Fitting an antibody to a DUF4476 domain-containing protein

This site on a DUF4476 domain-containing protein from Flavobacteriaceae mixes glutamates and lysines with aromatic and aliphatic side chains. An antibody must cover the greasy surfaces while finding partners for the polar groups it shields from water.

Target sequence: MKLTNDQFEASAYIFEKANGNKKTEYEEELIAESGLAELKPNELKIQIINGLNSGLYSDSNERISAYWTLSKIHDTNLIHDFRKWLKTEFENQEPLAVYQLMIALGNLEEPIFNKNRTGSAFNETELNLRDAENYLKSL

Starting antibody Fv: VH: QVQLQESGAGLVKPSETLSLTCGVAGGLSSDPIYSWIRQPPGKGLEWIGEIFFNGLTYYNPSLKSRVTISVDTSKSQFSLKLSSVTAADTAVYYCARRDYDFFTKTISVYWGQGTLVTVSS VL: DIQMTQSPSILSASVGDRVTITCRASQSVKDFLAWYQQKPGKAPTLVIYDASNLQSGVPSRFSGTESGTEFTLTISSLQPDDFATYYCQQDNYLPKTFGQGTKLEIK

Computed backbone of the complex, before any changes:
């Protein structure tokens, strides 16, 4: 089942809450209104992964939201999936999706960014693409 | 280190659109939230709204009909547009970024220097 | 909208004084309350987040406490660098709202 943007945001809060992070009343209300509160976090994770892998999310903004949401789980078992999606987004020339996957991998302590970088990765599209390519070649 | 810089016209005529950009440099984050805040001269702070990296936006209801916050990823900037301005919109405008580090459970907040926008005929 | 009411509006104090600034929310904001310090001509800087957590690099003479809907910023021994305007902000509800500010002046 395809998630909406509000459901991706709610899913991120569900995953953060499962990891012990407190949530504001706004965030709790979004979880409650999402229709996802009854799902176990692992079931929700699998649904999002399956949606990505089956091509359910054709819009890059939808995939970016999914990657952001999954990154909140902080699960090293997702490294393989993030790498696979990174390769696809890189090959399809999707620099914002590449950026989000680089952040997700970096939060799992992968050496995705060149260690000499000192600027904002958000606005360094060419350096991001270079580093993503180098990371993928090193695997 | 994250650095933010507001830019745009400092003088706007009544009924026209106020337009500002915020340039962002430095800092890696998986969860940045970008916001605009304003402060009329000699007065307090007012939250205008915020935008997530994926384009999702939230606006102060008092301004919602007139405000647009957007991201220009090709220039690594986010922007504020406020339409139909009056003298009441004269203020220092700040952009800000909030980062949350999930592992350390810490918050970092970075503000631009602020830019005065005057609405005057 | 959640109203944040600060008191006093102006506080005159001397170096070395213990000072207390309060902020009352119109309804519960849990502990999702921040304190900002603002010096003339500059952007605000974060002092306290989540009602009582001291931001990195802020001197330990600053502290925050919460009782119900009332929040307190305390400076245990006022230093010259502490004269500024202080704002509370809640972010438990949208829109995020600030208190009207407390100007801390040299006596």
């Amino acid at each position: 089942m395809k998630l909406t943007n509000d459901q991706f945001e709610a899913s991120a809060y569900i995953f953060e809450k499962a990891n012990g992070n407190k949530k504001t009343e706004y965030e709790e209300e979004l979880i409650a209104e999402s229709g996802l509160a009854e799902l176990k976090p692992n079931e929700l994770k699998i649904q999002i992964i399956n949606g990505l892998n089956s091509g359910l999310y054709s819009d890059s903004n939808e995939r970016i939201s999914a990657y952001w949401t999954l990154s909140k789980i902080h699960d090293t078992n997702l490294i393989h999936d993030f790498r696979k999606w990174l390769k696809t987004e890189f090959e399809n020339q999707e620099p914002l999706a590449v950026y989000q996957l680089m952040i997700a991998l970096g939060n799992l302590e992968e050496p995705i960014f060149n260690k000499n970088r000192t600027g904002s990765a958000f606005n360094e599209t060419e350096l991001n693409l270079r580093d993503a390519e180098n990371y993928l070649k090193s695997l | 280190q994250v650095q933010l810089q507001e830019s745009g016209a400092g003088l706007v005529k009544p009924s026209e659109t106020l337009s500002l950009t915020c340039g962002v440099a430095g800092g890696l984050s998986s969860d940045p939230i970008y916001s605009w805040i304003r402060q009329p001269p000699g007065k307090g702070l007012e939250w205008i709204g915020e935008i997530f990296f994926n384009g999702l936006t939230y606006y102060n209801p008092s301004l919602k009909s007139r405000v647009t916050i957007s991201v220009d990823t090709s220039k690594s900037q986010f922007s504020l547009k406020l339409s139909s301005v009056t003298a009441a919109d004269t203020a220092v405008y700040y952009c800000a970024r909030r980062d949350y580090d999930f592992f350390t459970k810490t918050i970092s907040v970075y503000w631009g220097q602020g830019t005065l926008v005057t609405v005057s005929s | 909208d959640i109203q944040m009411t600060q008191s006093p509006s102006i506080l005159s104090a001397s170096v070395g004084d213990r000072v207390t600034i309060t902020c009352r929310a119109s309804q519960s904001v849990k502990d999702f309350l921040a304190w900002y310090q603002q010096k003339p001509g500059k952007a605000p800087t974060l002092v306290i987040y989540d009602a009582s957590n001291l931001q990195s690099g802020v001197p330990s003479r600053f502290s925050g406490t919460e009782s119900g809907t009332e929040f307190t910023l305390t400076i245990s021994s006022l230093q010259p660098d502490d004269f500024a305007t202080y704002y509370c902000q809640q972010d438990n509800y949208l829109p995020k709202t600030f208190g009207q500010g407390t100007k801390l002046e040299i006596k």

All structures and binding outcomes here are computational estimates, and none has been measured. Numbering runs sequentially along each chain. Antibody residues are labelled heavy or light, and all others belong to the target.

1. Heavy F103Q + light D91Y is predicted to be tolerated, about level with the starting design, which is retained. Heavy 103 exchanges packing against H74 for a hydrogen bond to E109, possibly an even trade. Light 91 only grazes T24 with either side chain.

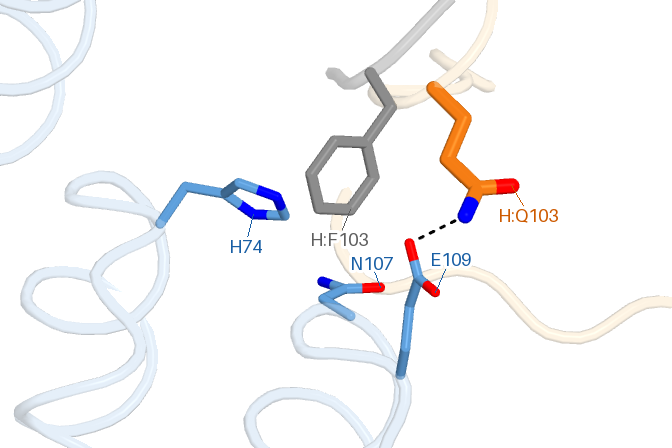
Heavy F103Q near H74, N107 and E109, with the old side chain gray, the new one orange and target residues blue. These views use one predicted model apiece and draw its polar contacts as dashes; the discussion ignores those that don't recur across predictions.

2. Heavy L28F + heavy F52R is predicted to bind better and becomes the best design so far. Heavy 28 keeps F113 and trades A121 for I103. At heavy 52, a barely engaged ring gives way to an arginine that forms a salt bridge with E9 and a hydrogen bond to Y13. Either mutation could supply the gain.

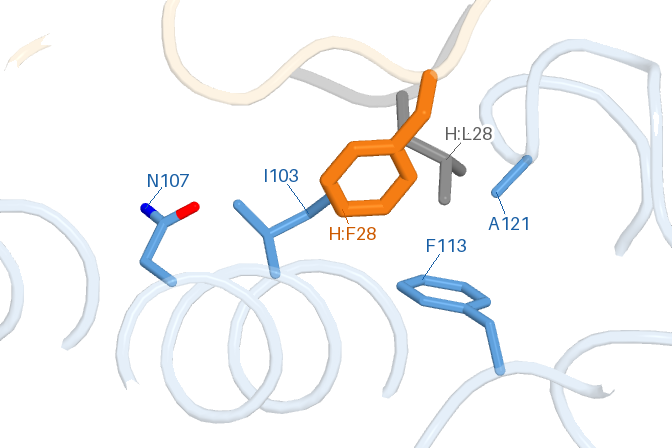
Heavy L28F beside I103, F113 and A121.

3. Heavy F28L + heavy K105R scores level with the best design so far and is not kept. The restored leucine returns from I103 to A121, while heavy 105, previously in faint contact, hydrogen-bonds to the backbone of N19 and G20. Heavy 28 may accept either hydrophobic residue, unless the arginine masks a loss.

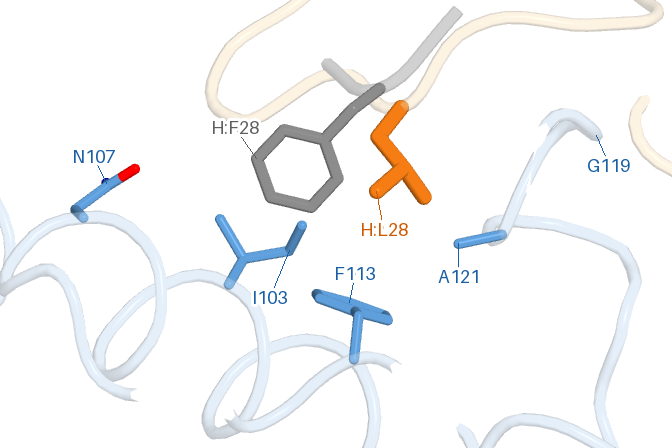
Heavy F28L beside I103, F113 and A121.

4. Heavy G27T + light D31W is expected to hurt and is dropped. Tryptophan lies against K22, but that lysine loses its salt bridges to both light D31 and light D50. Packing seems a poor substitute for charge pairing here. Heavy 27 stays at the fringe of the interface.

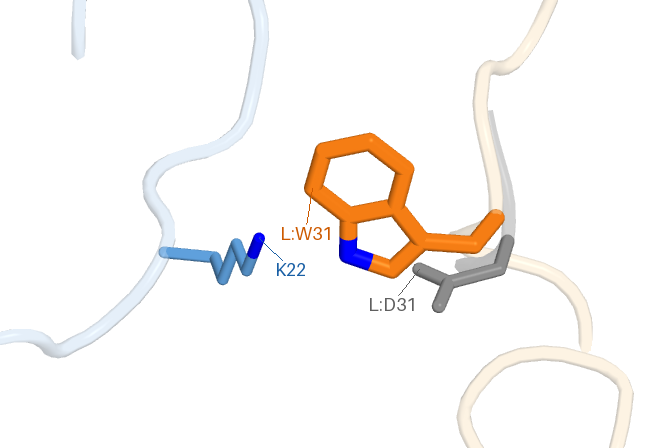
Light D31W next to K22.

5. Heavy F102Y + light F32Y is predicted to bind more weakly and is set aside. The tyrosines add hydrogen bonds, heavy Y102 to E16 and light Y32 to the backbone of K22 and K23. However, heavy 102 leaves N19 and H74 for K72, and light D50 loses K22. The new bonds may not repay the cost of stripping water from the hydroxyls.

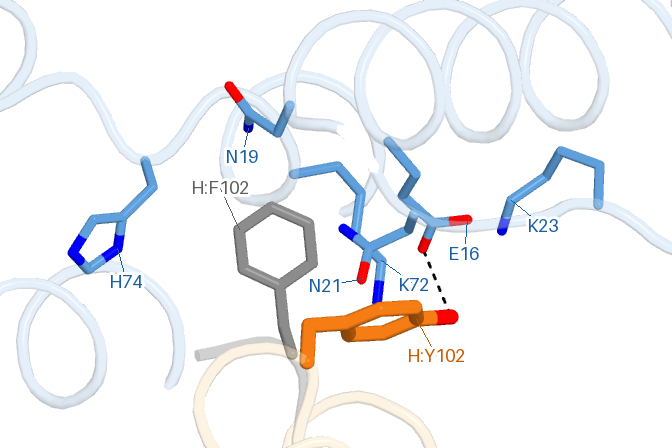
Heavy F102Y among E16, N19, N21, K72 and H74.

6. Heavy F103L + light K30D is expected to help, and both mutations are carried forward. Leucine preserves the packing against H74. The charge reversal at light 30 swaps a salt bridge with E25 for one with K22, which parts from light D50. Neighbouring aspartates at light 30 and 31 plausibly suit this lysine, although the leucine may also contribute.

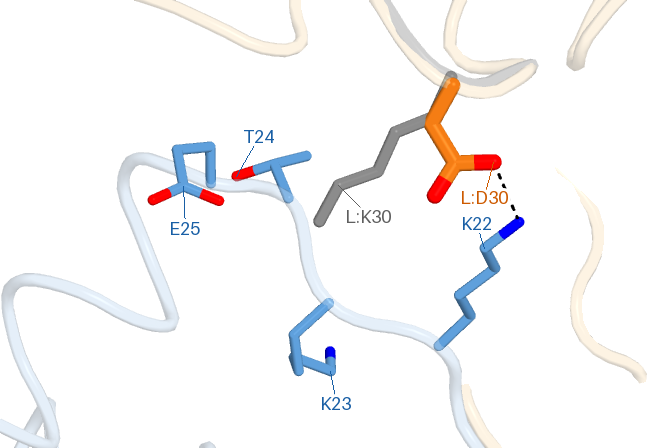
Light K30D near K22 and E25.

7. Heavy Y100F + light K96L is predicted to bind more tightly and becomes the best design so far. Heavy 100 gives up its hydrogen bond to N21 but still rests against it. Light 96, formerly without a stable partner, now packs against Y26, and heavy R52 moves its salt bridge from E9 to E27. A snugger setting for Y26 may explain the gain.

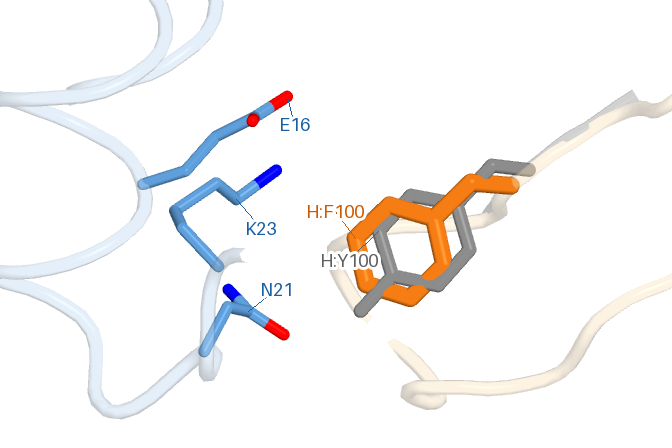
Heavy Y100F near E16, N21 and K23.

8. Heavy G27H + heavy R52Y scores far below the best design so far and is rejected. The mutant cannot be placed reliably on the target, so its contacts are unknown. Removing the arginine that bonds to Y13, Y26 and E27 is a likely cause, though replacing the glycine near S120 may also matter.

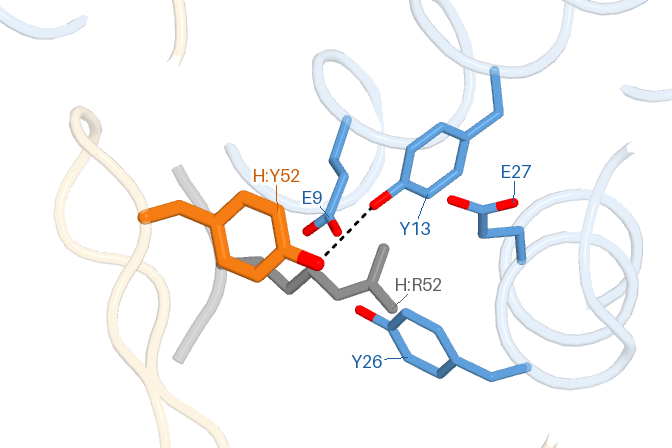
Heavy R52Y with E9, Y13, Y26 and E27.

9. Light D31E + light L96S is predicted to bind worse and is dropped. Glutamate maintains the salt bridge to K22, whereas serine loses the leucine's contact with Y26. That tyrosine also loses hydrogen bonds to heavy E50 and heavy R52 while gaining one to heavy Y58. The disturbance around Y26 seems the likelier cause.

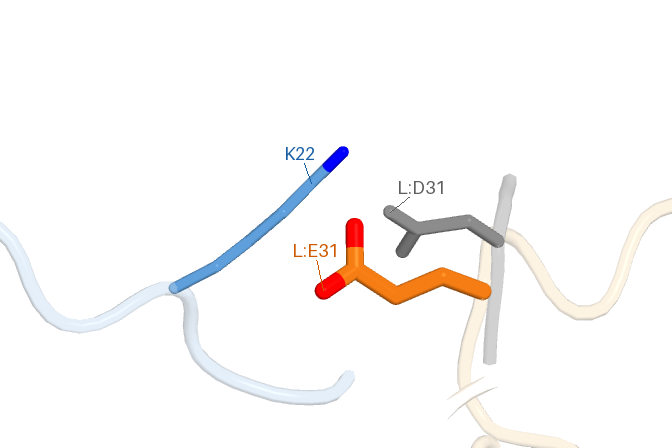
Light D31E next to K22.

10. Heavy G27Y + light N92K is predicted to be damaging and is not kept. Heavy Y27 finds no lasting partner. Light N92 packs against E25 and bonds to the backbone of E25 and Y26, but lysine retains only a main-chain bond to E25. Light D30 also loses K22, suggesting a looser fit along this stretch.

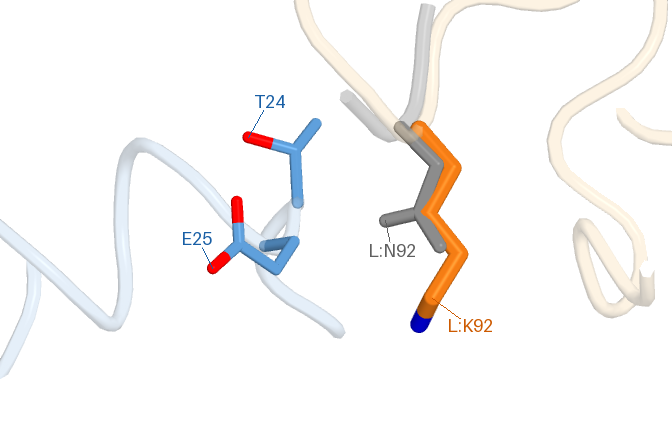
Light N92K beside T24 and E25.

11. Heavy N54D + heavy Y58T is predicted to bind much more weakly and is discarded. Heavy 54 loses its contact with N5 and its hydrogen bonds to E9 and S65, perhaps because E9 repels the new carboxylate. The short threonine at heavy 58 scarcely reaches Y26, where the aromatic ring had packed.

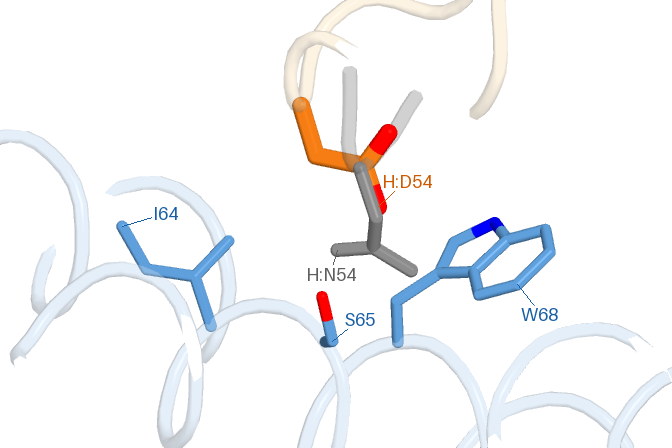
Heavy N54D near I64, S65 and W68, with the old antibody overlaid on the new pose.

12. Heavy D31R + heavy R98K is expected to hurt greatly and is rejected. Heavy 31 still touches W68 and no longer sets a negative charge near E16, but it forfeits the salt bridge with K72, which may matter more. Heavy 98 has no consistent target contact in either form, so any effect there is probably indirect.

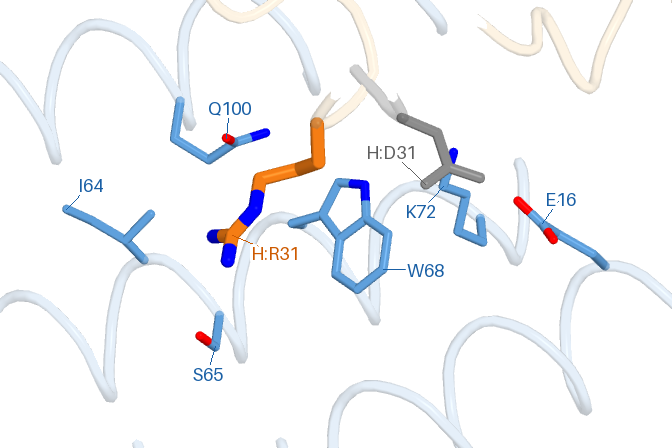
Heavy D31R among E16, W68 and K72.

13. Heavy F53G + light F32Y is predicted to bind far worse and is set aside. Glycine removes the ring that lay against I64, W68 and Q100. Light Y32 keeps its packing and again bonds to the backbone of K22 and K23, so the uncovered hydrophobic patch is the stronger suspect.

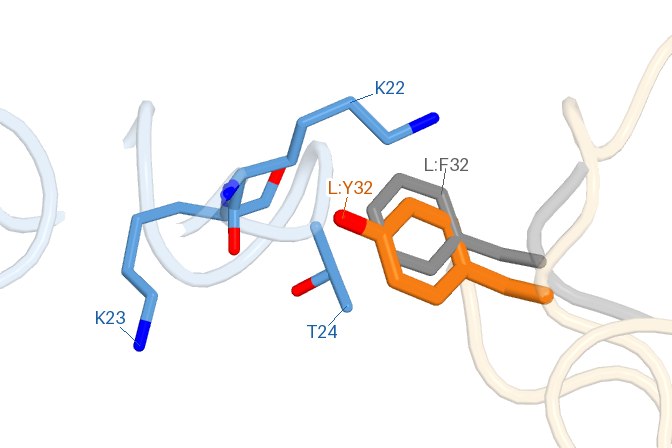
Light F32Y along K22, K23 and T24.

14. Heavy L103T + light N92H scores below the best design so far and is dropped. Threonine only brushes H74, where leucine packed against both H74 and N107. Histidine holds E25 and adds T24 but loses the main-chain bond to Y26. Heavy-chain contacts with N21 also fade, so the cost may be shared.

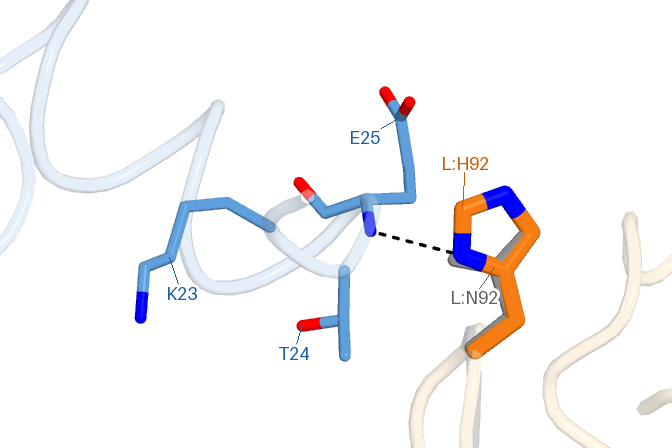
Light N92H beside K23, T24 and E25.

The best design overall is mutant 7, which carries heavy L28F + heavy F52R + heavy Y100F + heavy F103L + light K30D + light K96L. It is predicted to bind far better than the starting antibody, with a confidently modelled interface.

Final sequence: VH: QVQLQESGAGLVKPSETLSLTCGVAGGFSSDPIYSWIRQPPGKGLEWIGEIRFNGLTYYNPSLKSRVTISVDTSKSQFSLKLSSVTAADTAVYYCARRDFDFLTKTISVYWGQGTLVTVSS VL: DIQMTQSPSILSASVGDRVTITCRASQSVDDFLAWYQQKPGKAPTLVIYDASNLQSGVPSRFSGTESGTEFTLTISSLQPDDFATYYCQQDNYLPLTFGQGTKLEIK

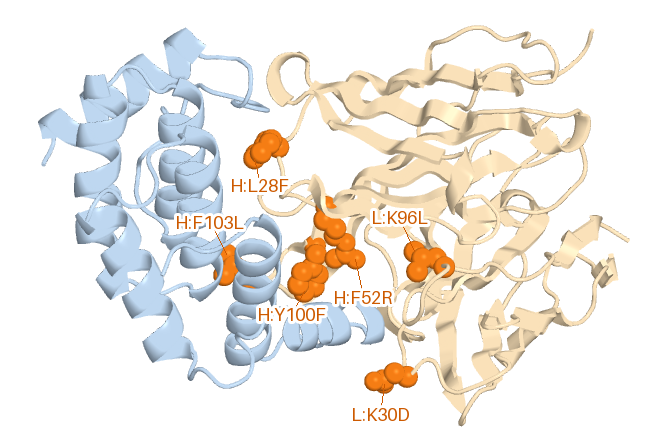
The final complex, with the target pale blue, the antibody pale orange and the mutated side chains as orange spheres.

For this target, the predictions favor charges matched to their local partners: arginine at heavy 52 for E27, aspartate at heavy 31 for K72, and acidic residues at light 30 and 31 for K22. They favor neutral asparagines at heavy 54, beside E9 and S65, and at light 92, along the backbone of E25 and Y26.

For packing, the preferred design sets phenylalanine at heavy 53 against I64 and W68, and surrounds Y26 with heavy Y58, light L94 and light L96. It also has hydrophobic side chains at heavy 28, 100, 102 and 103 and at light 32.

Because the mutations come in pairs, each single-position preference is an inference. Within that limit, the predictions argue against replacing packing residues with small ones, breaking the salt bridges to K22 or K72, adding hydroxyls merely to gain hydrogen bonds, and substituting heavy G27.